Tuning a minibinder against a bacterial four helix bundle protein

A lone phenylalanine stands at one end of the site on this target, a bacterial four helix bundle protein. The rest of the site is a helical surface that mixes glycines and alanines with larger nonpolar and charged residues. The binder, 69 residues long, lays two helices across it. All structures and changes in binding described here come from computation, and none is a measurement.

Target sequence: MKHAFDYEKLDCYRLAVSVNRWFSRAGFPRGRSHLRDQGLRASDSVVCNIAEGCSKKGTVVGKSNLLTALGSAGECCAVLDCVSLSGSVEQQEKLRRIGAMLFKMSN

Starting binder: DEDELEEEAEDFLRIIFFDAGRFYKRLKRNGFSDEEIVRLVGPMLRFLLEVFEEVLEEESDDSHDHDHD

Modelled complex:
Amino acid sequence: MKHAFDYEKLDCYRLAVSVNRWFSRAGFPRGRSHLRDQGLRASDSVVCNIAEGCSKKGTVVGKSNLLTALGSAGECCAVLDCVSLSGSVEQQEKLRRIGAMLFKMSN
Amino acid sequence: DEDELEEEAEDFLRIIFFDAGRFYKRLKRNGFSDEEIVRLVGPMLRFLLEVFEEVLEEESDDSHDHDHD
Repeated sequence: MKHAFDYEKLDCYRLAVSVNRWFSRAGFPRGRSHLRDQGLRASDSVVCNIAEGCSKKGTVVGKSNLLTALGSAGECCAVLDCVSLSGSVEQQEKLRRIGAMLFKMSN
Repeated sequence: DEDELEEEAEDFLRIIFFDAGRFYKRLKRNGFSDEEIVRLVGPMLRFLLEVFEEVLEEESDDSHDHDHD
């Protein structure tokens, strides 16, 4: 029987990729490219750390990956709080869902 | 059971704040201004606390001690 974790990983991963693609297309205000770069790097980190953490489920390293992804999701949210972008509220909602799933998976 | 949940919650909270501290240090290394750092760390902490609170509420609601609404 597959662990419920596998289904959570799939949803969490798809949401993380969706947020990542949104960041890559987002039009940040003039003078804010530094924040855009930070947000995009953080969103890359969310995706990569979910994938690695899930492949190493049940290990200390895998848990560390998932907690890193959680912190990176928070970084994405923080960047969006510092600028007013069309669609950013929807991305922040996705990031909160990602965060809750990551926290549960890291137990 | 409640003691184990509280210990797990404390451990996760500590890890989350540690990750926020690492974010602060990374921003310093990446050349962010102090003003930008203050603006970013606060919301990140808020995000992490909200996620943590939501998970704790879900675990409490799933226990056999859950009050009926």

Mutations are always in the binder, and each mutant is compared with the best design so far.

1. Problem: Binder F32, in the loop between the helices, rests against target H34, L35 and Q38, while E50 in helix 2 grazes target R96. What follows from F to R at position 32 with E to L at position 50? Solution: Predicted binding is far weaker, and the starting design stays. The mutant has no reliable placement on the target. Replacing a packed ring with a charge could be costly, as could removing an acid near R96, but the two effects cannot be separated.

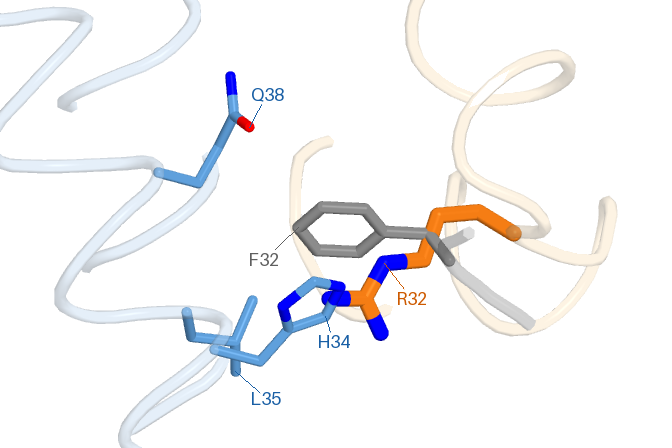
F to R at position 32, overlaid on the earlier pose near target H34, L35 and Q38, with the old side chain gray, the new one orange and target residues blue. Only one of the repeated predictions is pictured each time, with dashes for its possible hydrogen bonds; the text follows the consensus of the predictions, so the two can differ.

2. Problem: In helix 2, R39 brushes target C82 and L48 packs against target L70. How does the design fare with R to F at position 39 and L to F at position 48? Solution: It is inferior by the score and is dropped. Its binding mode is uncertain, so the contacts cannot tell us whether one ring or both are responsible.

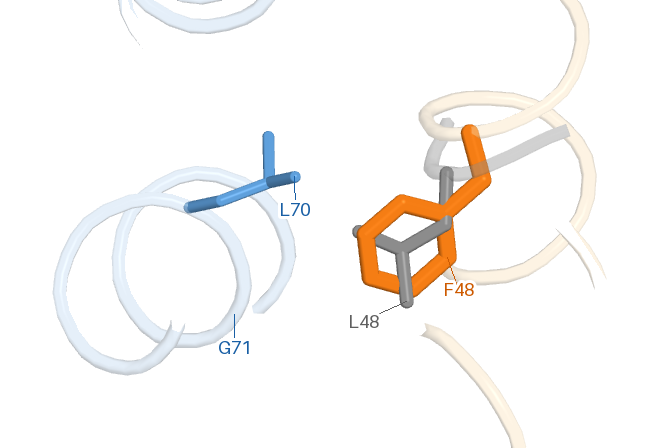
L to F at position 48, beside target L70 and G71.

3. Problem: Binder E8 in helix 1 just reaches target N107. In helix 2, F47 lies among target A73, G74, C77, L95 and R96, and V55 meets A100, F103 and K104. What is the effect of E to A at position 8, F to D at position 47 and V to I at position 55? Solution: The set is predicted to destabilize the complex severely and is discarded. No dependable pose emerges. Position 47 is the likeliest cause, since a carboxylate would give up water to enter a mostly nonpolar hollow, but it is not tested alone.

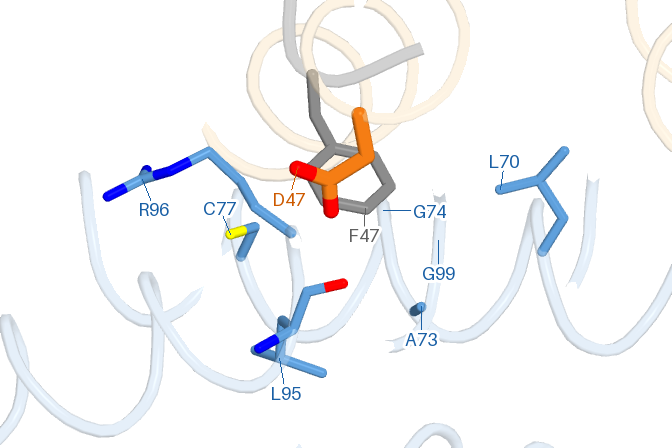
F to D at position 47, overlaid on the earlier pose among target A73, G74, C77, L95 and R96.

4. Problem: N30, at the end of helix 1, lightly contacts target H34, Q38 and R41, and F47 occupies the hollow by G74. What happens with N to E at position 30 and F to P at position 47? Solution: Predicted affinity decreases sharply, and neither mutation is kept. The docking is again unresolved. Proline cannot fill the ring's space and tends to kink a helix, although the glutamate may also contribute.

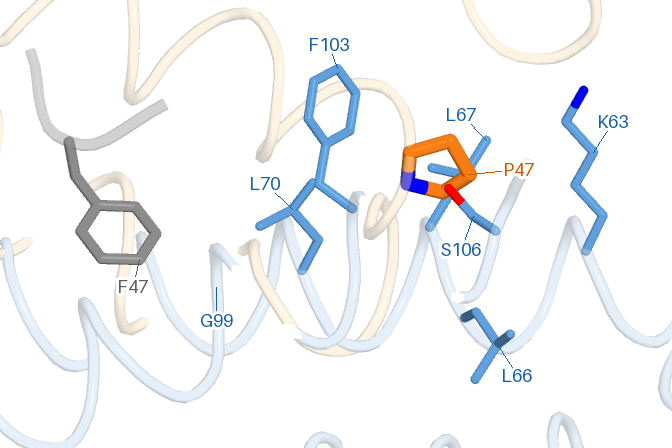
F to P at position 47, overlaid on the earlier pose, with target L67, L70, G99 and F103 among the residues drawn.

5. Problem: D19 in helix 1 skims target L67, and F47 packs near C77 and L95. What comes of D to N at position 19 with F to N at position 47? Solution: The pair is predicted to be very damaging and is set aside, with no trustworthy pose. Three replacements of F47 now accompany large losses. Each has companion mutations, but together they suggest that the hollow needs nonpolar bulk.

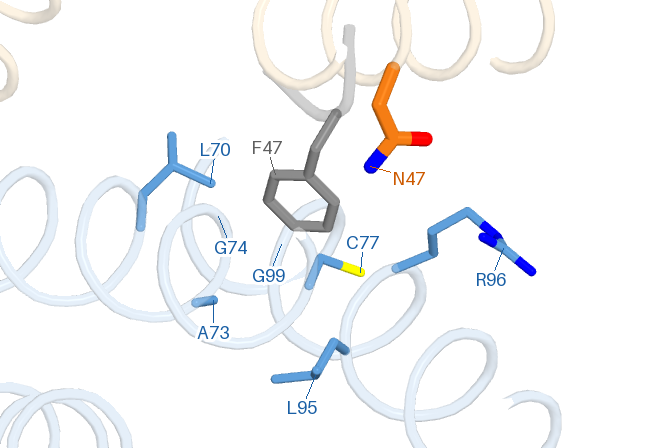
F to N at position 47, overlaid on the earlier pose among target A73, G74, C77, L95 and R96.

6. Problem: F12 in helix 1 leans on target F103, and N30 sits at the fringe of H34, Q38 and R41. How do F to M at position 12 and N to R at position 30 compare? Solution: Predicted binding is stronger, and this becomes the best design so far. M12 keeps the contact with F103. R30 forms a hydrogen bond to Q38, despite approaching the like charge of R41, and binder E54 gains a salt bridge to target R96. The arginine's reach may help, as may the methionine's flexibility; neither is isolated.

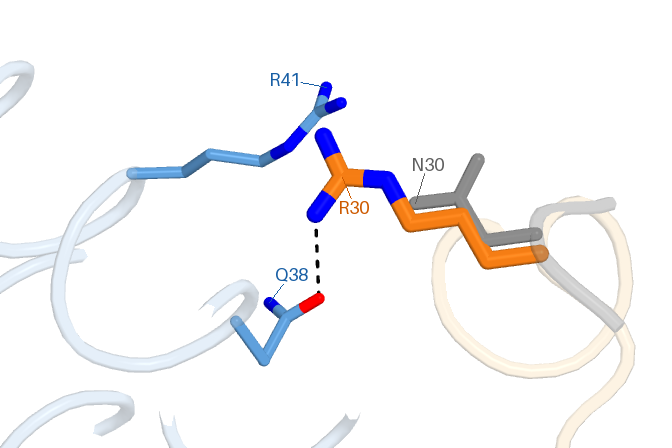
N to R at position 30, beside target Q38 and R41.

7. Problem: Binder D19 now makes glancing contact with target L67 and G71. What does D to A at position 19 do? Solution: Predicted affinity increases greatly, and the mutation is carried forward. A19 only grazes G71, binder R22 gains a salt bridge to target E75, and M44 loses its packing against G71. Since alanine adds little contact, the benefit probably comes from removing a charge that faces a nonpolar surface with no partner for it. Alanine also favors a helix more than aspartate does.

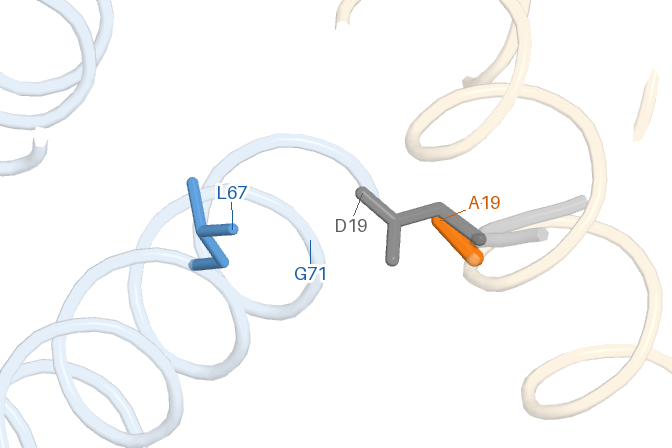
D to A at position 19, beside target L67 and G71.

8. Problem: E50 in helix 2 makes only faint contact with target R96. What is the result of E to W at position 50? Solution: The mutant is far inferior by the score and is not retained. It has no credible pose to inspect. With the leucine of mutant 1, this suggests that an acid suits the neighborhood of R96 better than a hydrophobic group, even where direct contact looks slight.

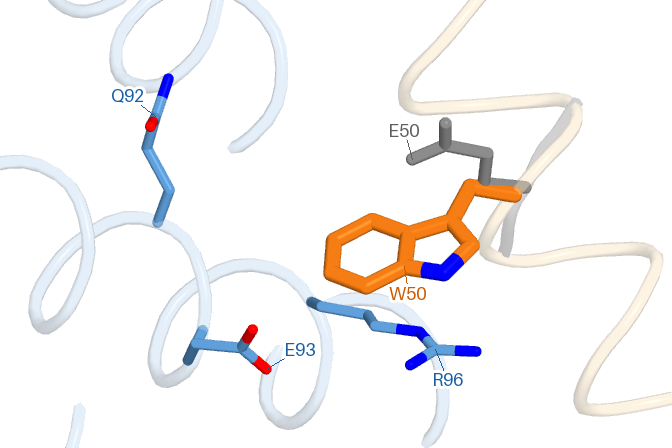
E to W at position 50, near target Q92, E93 and R96.

9. Problem: R26 in helix 1 forms a salt bridge with target E75. In helix 2, P43 packs against target A78 and D81, and L49 has no lasting target contact. What follows from R to K at position 26, P to A at position 43 and L to G at position 49? Solution: The trio is predicted to stabilize the complex, and all three enter the best design so far. K26 preserves the salt bridge, A43 meets the same residues as the proline, and G49 stays off the target. Binder E50 now packs against R96. Removing a proline may let helix 2 settle more regularly, but no single mutation can be credited.

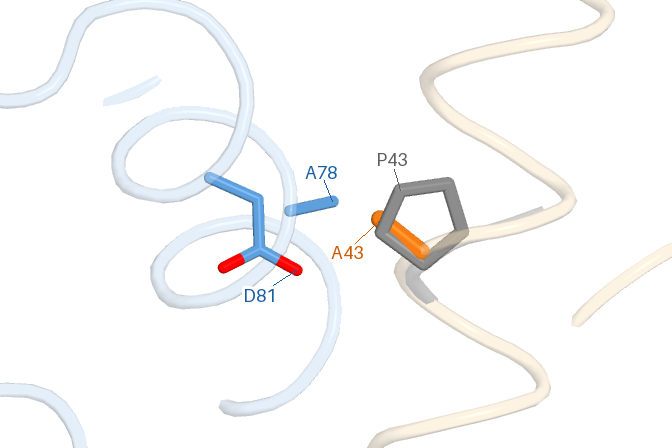
P to A at position 43, beside target A78 and D81.

10. Problem: Binder F52, in helix 2, packs against target F103. How does F to L at position 52 fare? Solution: Predicted binding is weaker, so F52 stays. Leucine still reaches F103, but binder E8 and I15 no longer pack against it. The larger ring apparently helps organize the cluster that both helices form around this target residue.

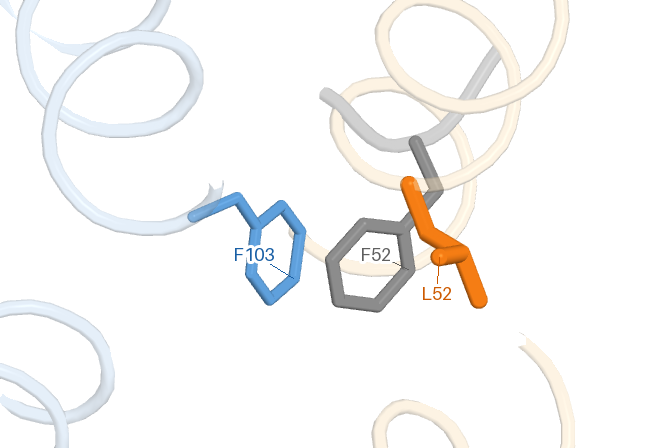
F to L at position 52, beside target F103.

11. Problem: In helix 2, M44 lies over target G74 and E75, and R46 forms a salt bridge with target D81. What happens with M to Q at position 44 and R to K at position 46? Solution: The score is about level, and the best design so far stands. Q44 packs on G74 and forms a hydrogen bond to the backbone of G71. K46 has no steady target contact, and binder V51 loses its packing against R96. The new bond might offset these losses, or they might matter little.

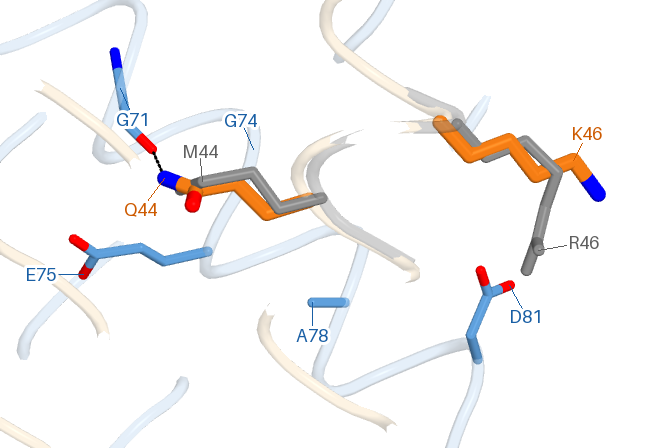
M to Q at position 44 and R to K at position 46, near target G71, G74, E75, A78 and D81.

12. Problem: With M44 covering target G74 and E75, what does M to Q at position 44 do alone? Solution: It is predicted to be tolerated, without enough gain to be adopted. Glutamine again contacts G74 and bonds to the G71 backbone, which plausibly pays for burying its amide. The similar result for mutant 11 implies that the R46 salt bridge contributes little in this setting.

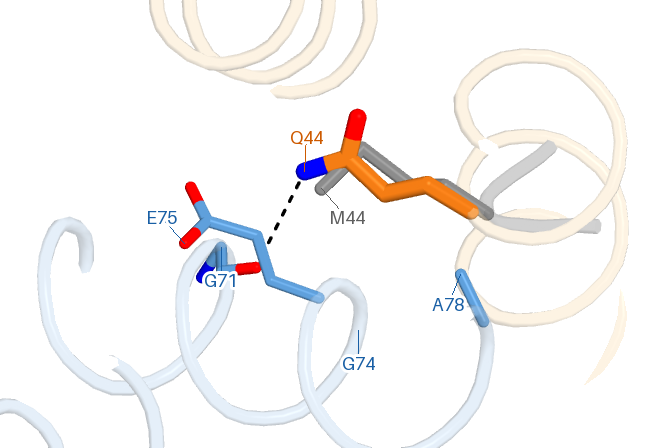
M to Q at position 44, near target G71, G74, E75 and A78.

13. Problem: Starting again from M44 against target G74 and E75, what is the effect of M to K at position 44? Solution: Predicted affinity falls steeply, and methionine remains. K44 bonds to the G71 backbone and packs against G71, G74 and E75, but forms no salt bridge with E75. Binder F23 loses its packing on target A78, and V51 on R96. Burying a full charge probably costs much more than burying the neutral methionine or glutamine, however good the contacts look.

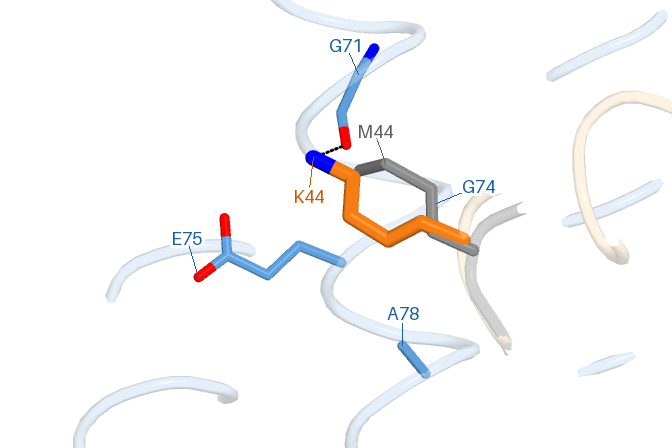
M to K at position 44, near target G71, G74, E75 and A78.

14. Problem: Neither V38 nor D62, both in helix 2, touches the target consistently. What comes of V to G at position 38 and D to A at position 62? Solution: Predicted binding is essentially unchanged, and the mutations are left out. Both positions remain away from the target, which probably explains the indifference. Binder L48 loses its packing against L70 with no evident net cost.

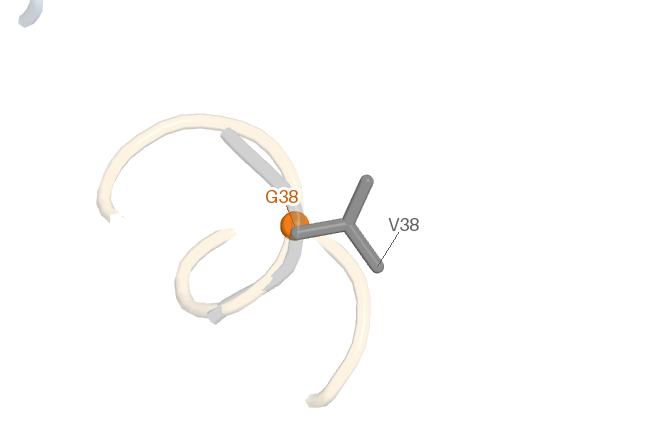
V to G at position 38, with no target residue near enough to draw.

15. Problem: M44 rests on target G74 and E75, and L48 on target L70. How does M to Q at position 44 combine with L to F at position 48? Solution: The combination is predicted to be neutral and is not carried forward. Q44 repeats its earlier contacts, and F48 packs against L70. Position 48 thus seems to accept a ring. That casts suspicion on the phenylalanine at position 39 in mutant 2, though the surrounding design has changed since then.

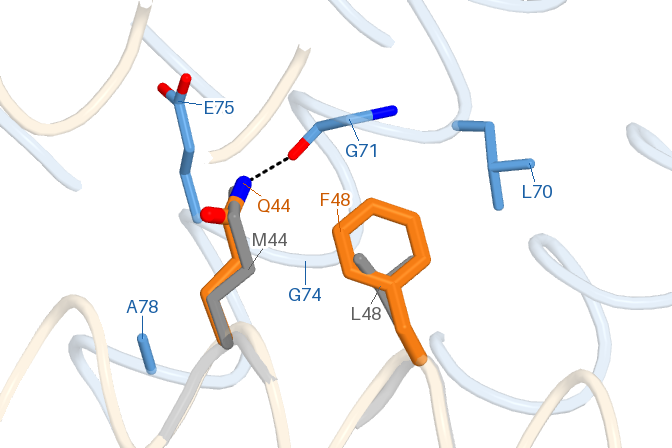
M to Q at position 44 and L to F at position 48, near target L70, G71, G74, E75 and A78.

16. Problem: R22 in helix 1 now only brushes target T68, and D69 at the binder's tail has no stable target contact. What follows from R to K at position 22 and D to S at position 69? Solution: Predicted affinity hardly moves, so the best design so far is kept. K22 brushes T68 in the same way, and S69 stays clear. Such peripheral positions probably have little to gain or lose.

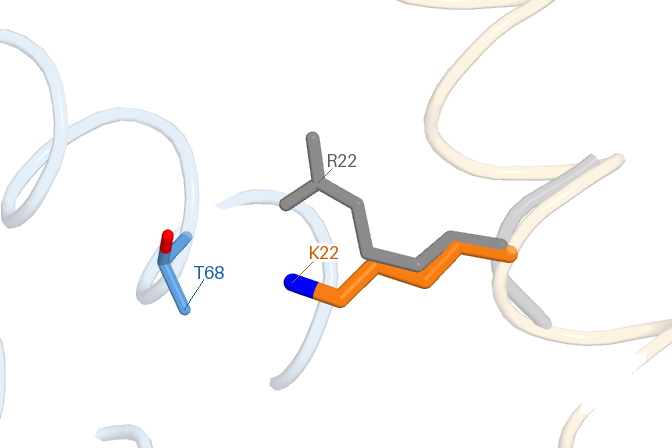
R to K at position 22, beside target T68.

The overall best is mutant 9, which carries M12, A19, K26, R30, A43 and G49. Its predicted binding is far stronger than that of the starting design, and its interface is modelled with confidence.

Final binder: DEDELEEEAEDMLRIIFFAAGRFYKKLKRRGFSDEEIVRLVGAMLRFLGEVFEEVLEEESDDSHDHDHD

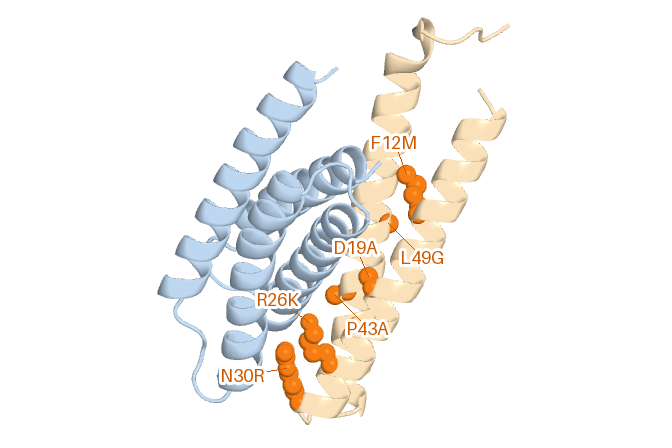
The final complex, with the target pale blue, the binder pale orange and the side chains that differ from the start as orange spheres.

The predictions favor a largely nonpolar, uncharged center. Binder F47 fills the hollow formed by target L70, A73, G74, C77, L95 and R96, and every mutant lacking it fares badly. Around target F103, they favor phenylalanine over leucine at position 52, supported by M12, I15 and V55. At the other end, F32 and L40 cover the region around target L35. Facing the target's glycines, alanine is much preferred to aspartate at position 19, and position 44 accepts methionine or glutamine.

Charges are best placed at the rim: in the final model, K26 pairs with target E75, E50 with R96 and E58 with K104, while R30 forms a hydrogen bond to Q38. The pairing of R46 with D81 appears dispensable. The predictions argue against charge at positions 19 and 44, polar residues or proline at position 47, and hydrophobic bulk in place of E50.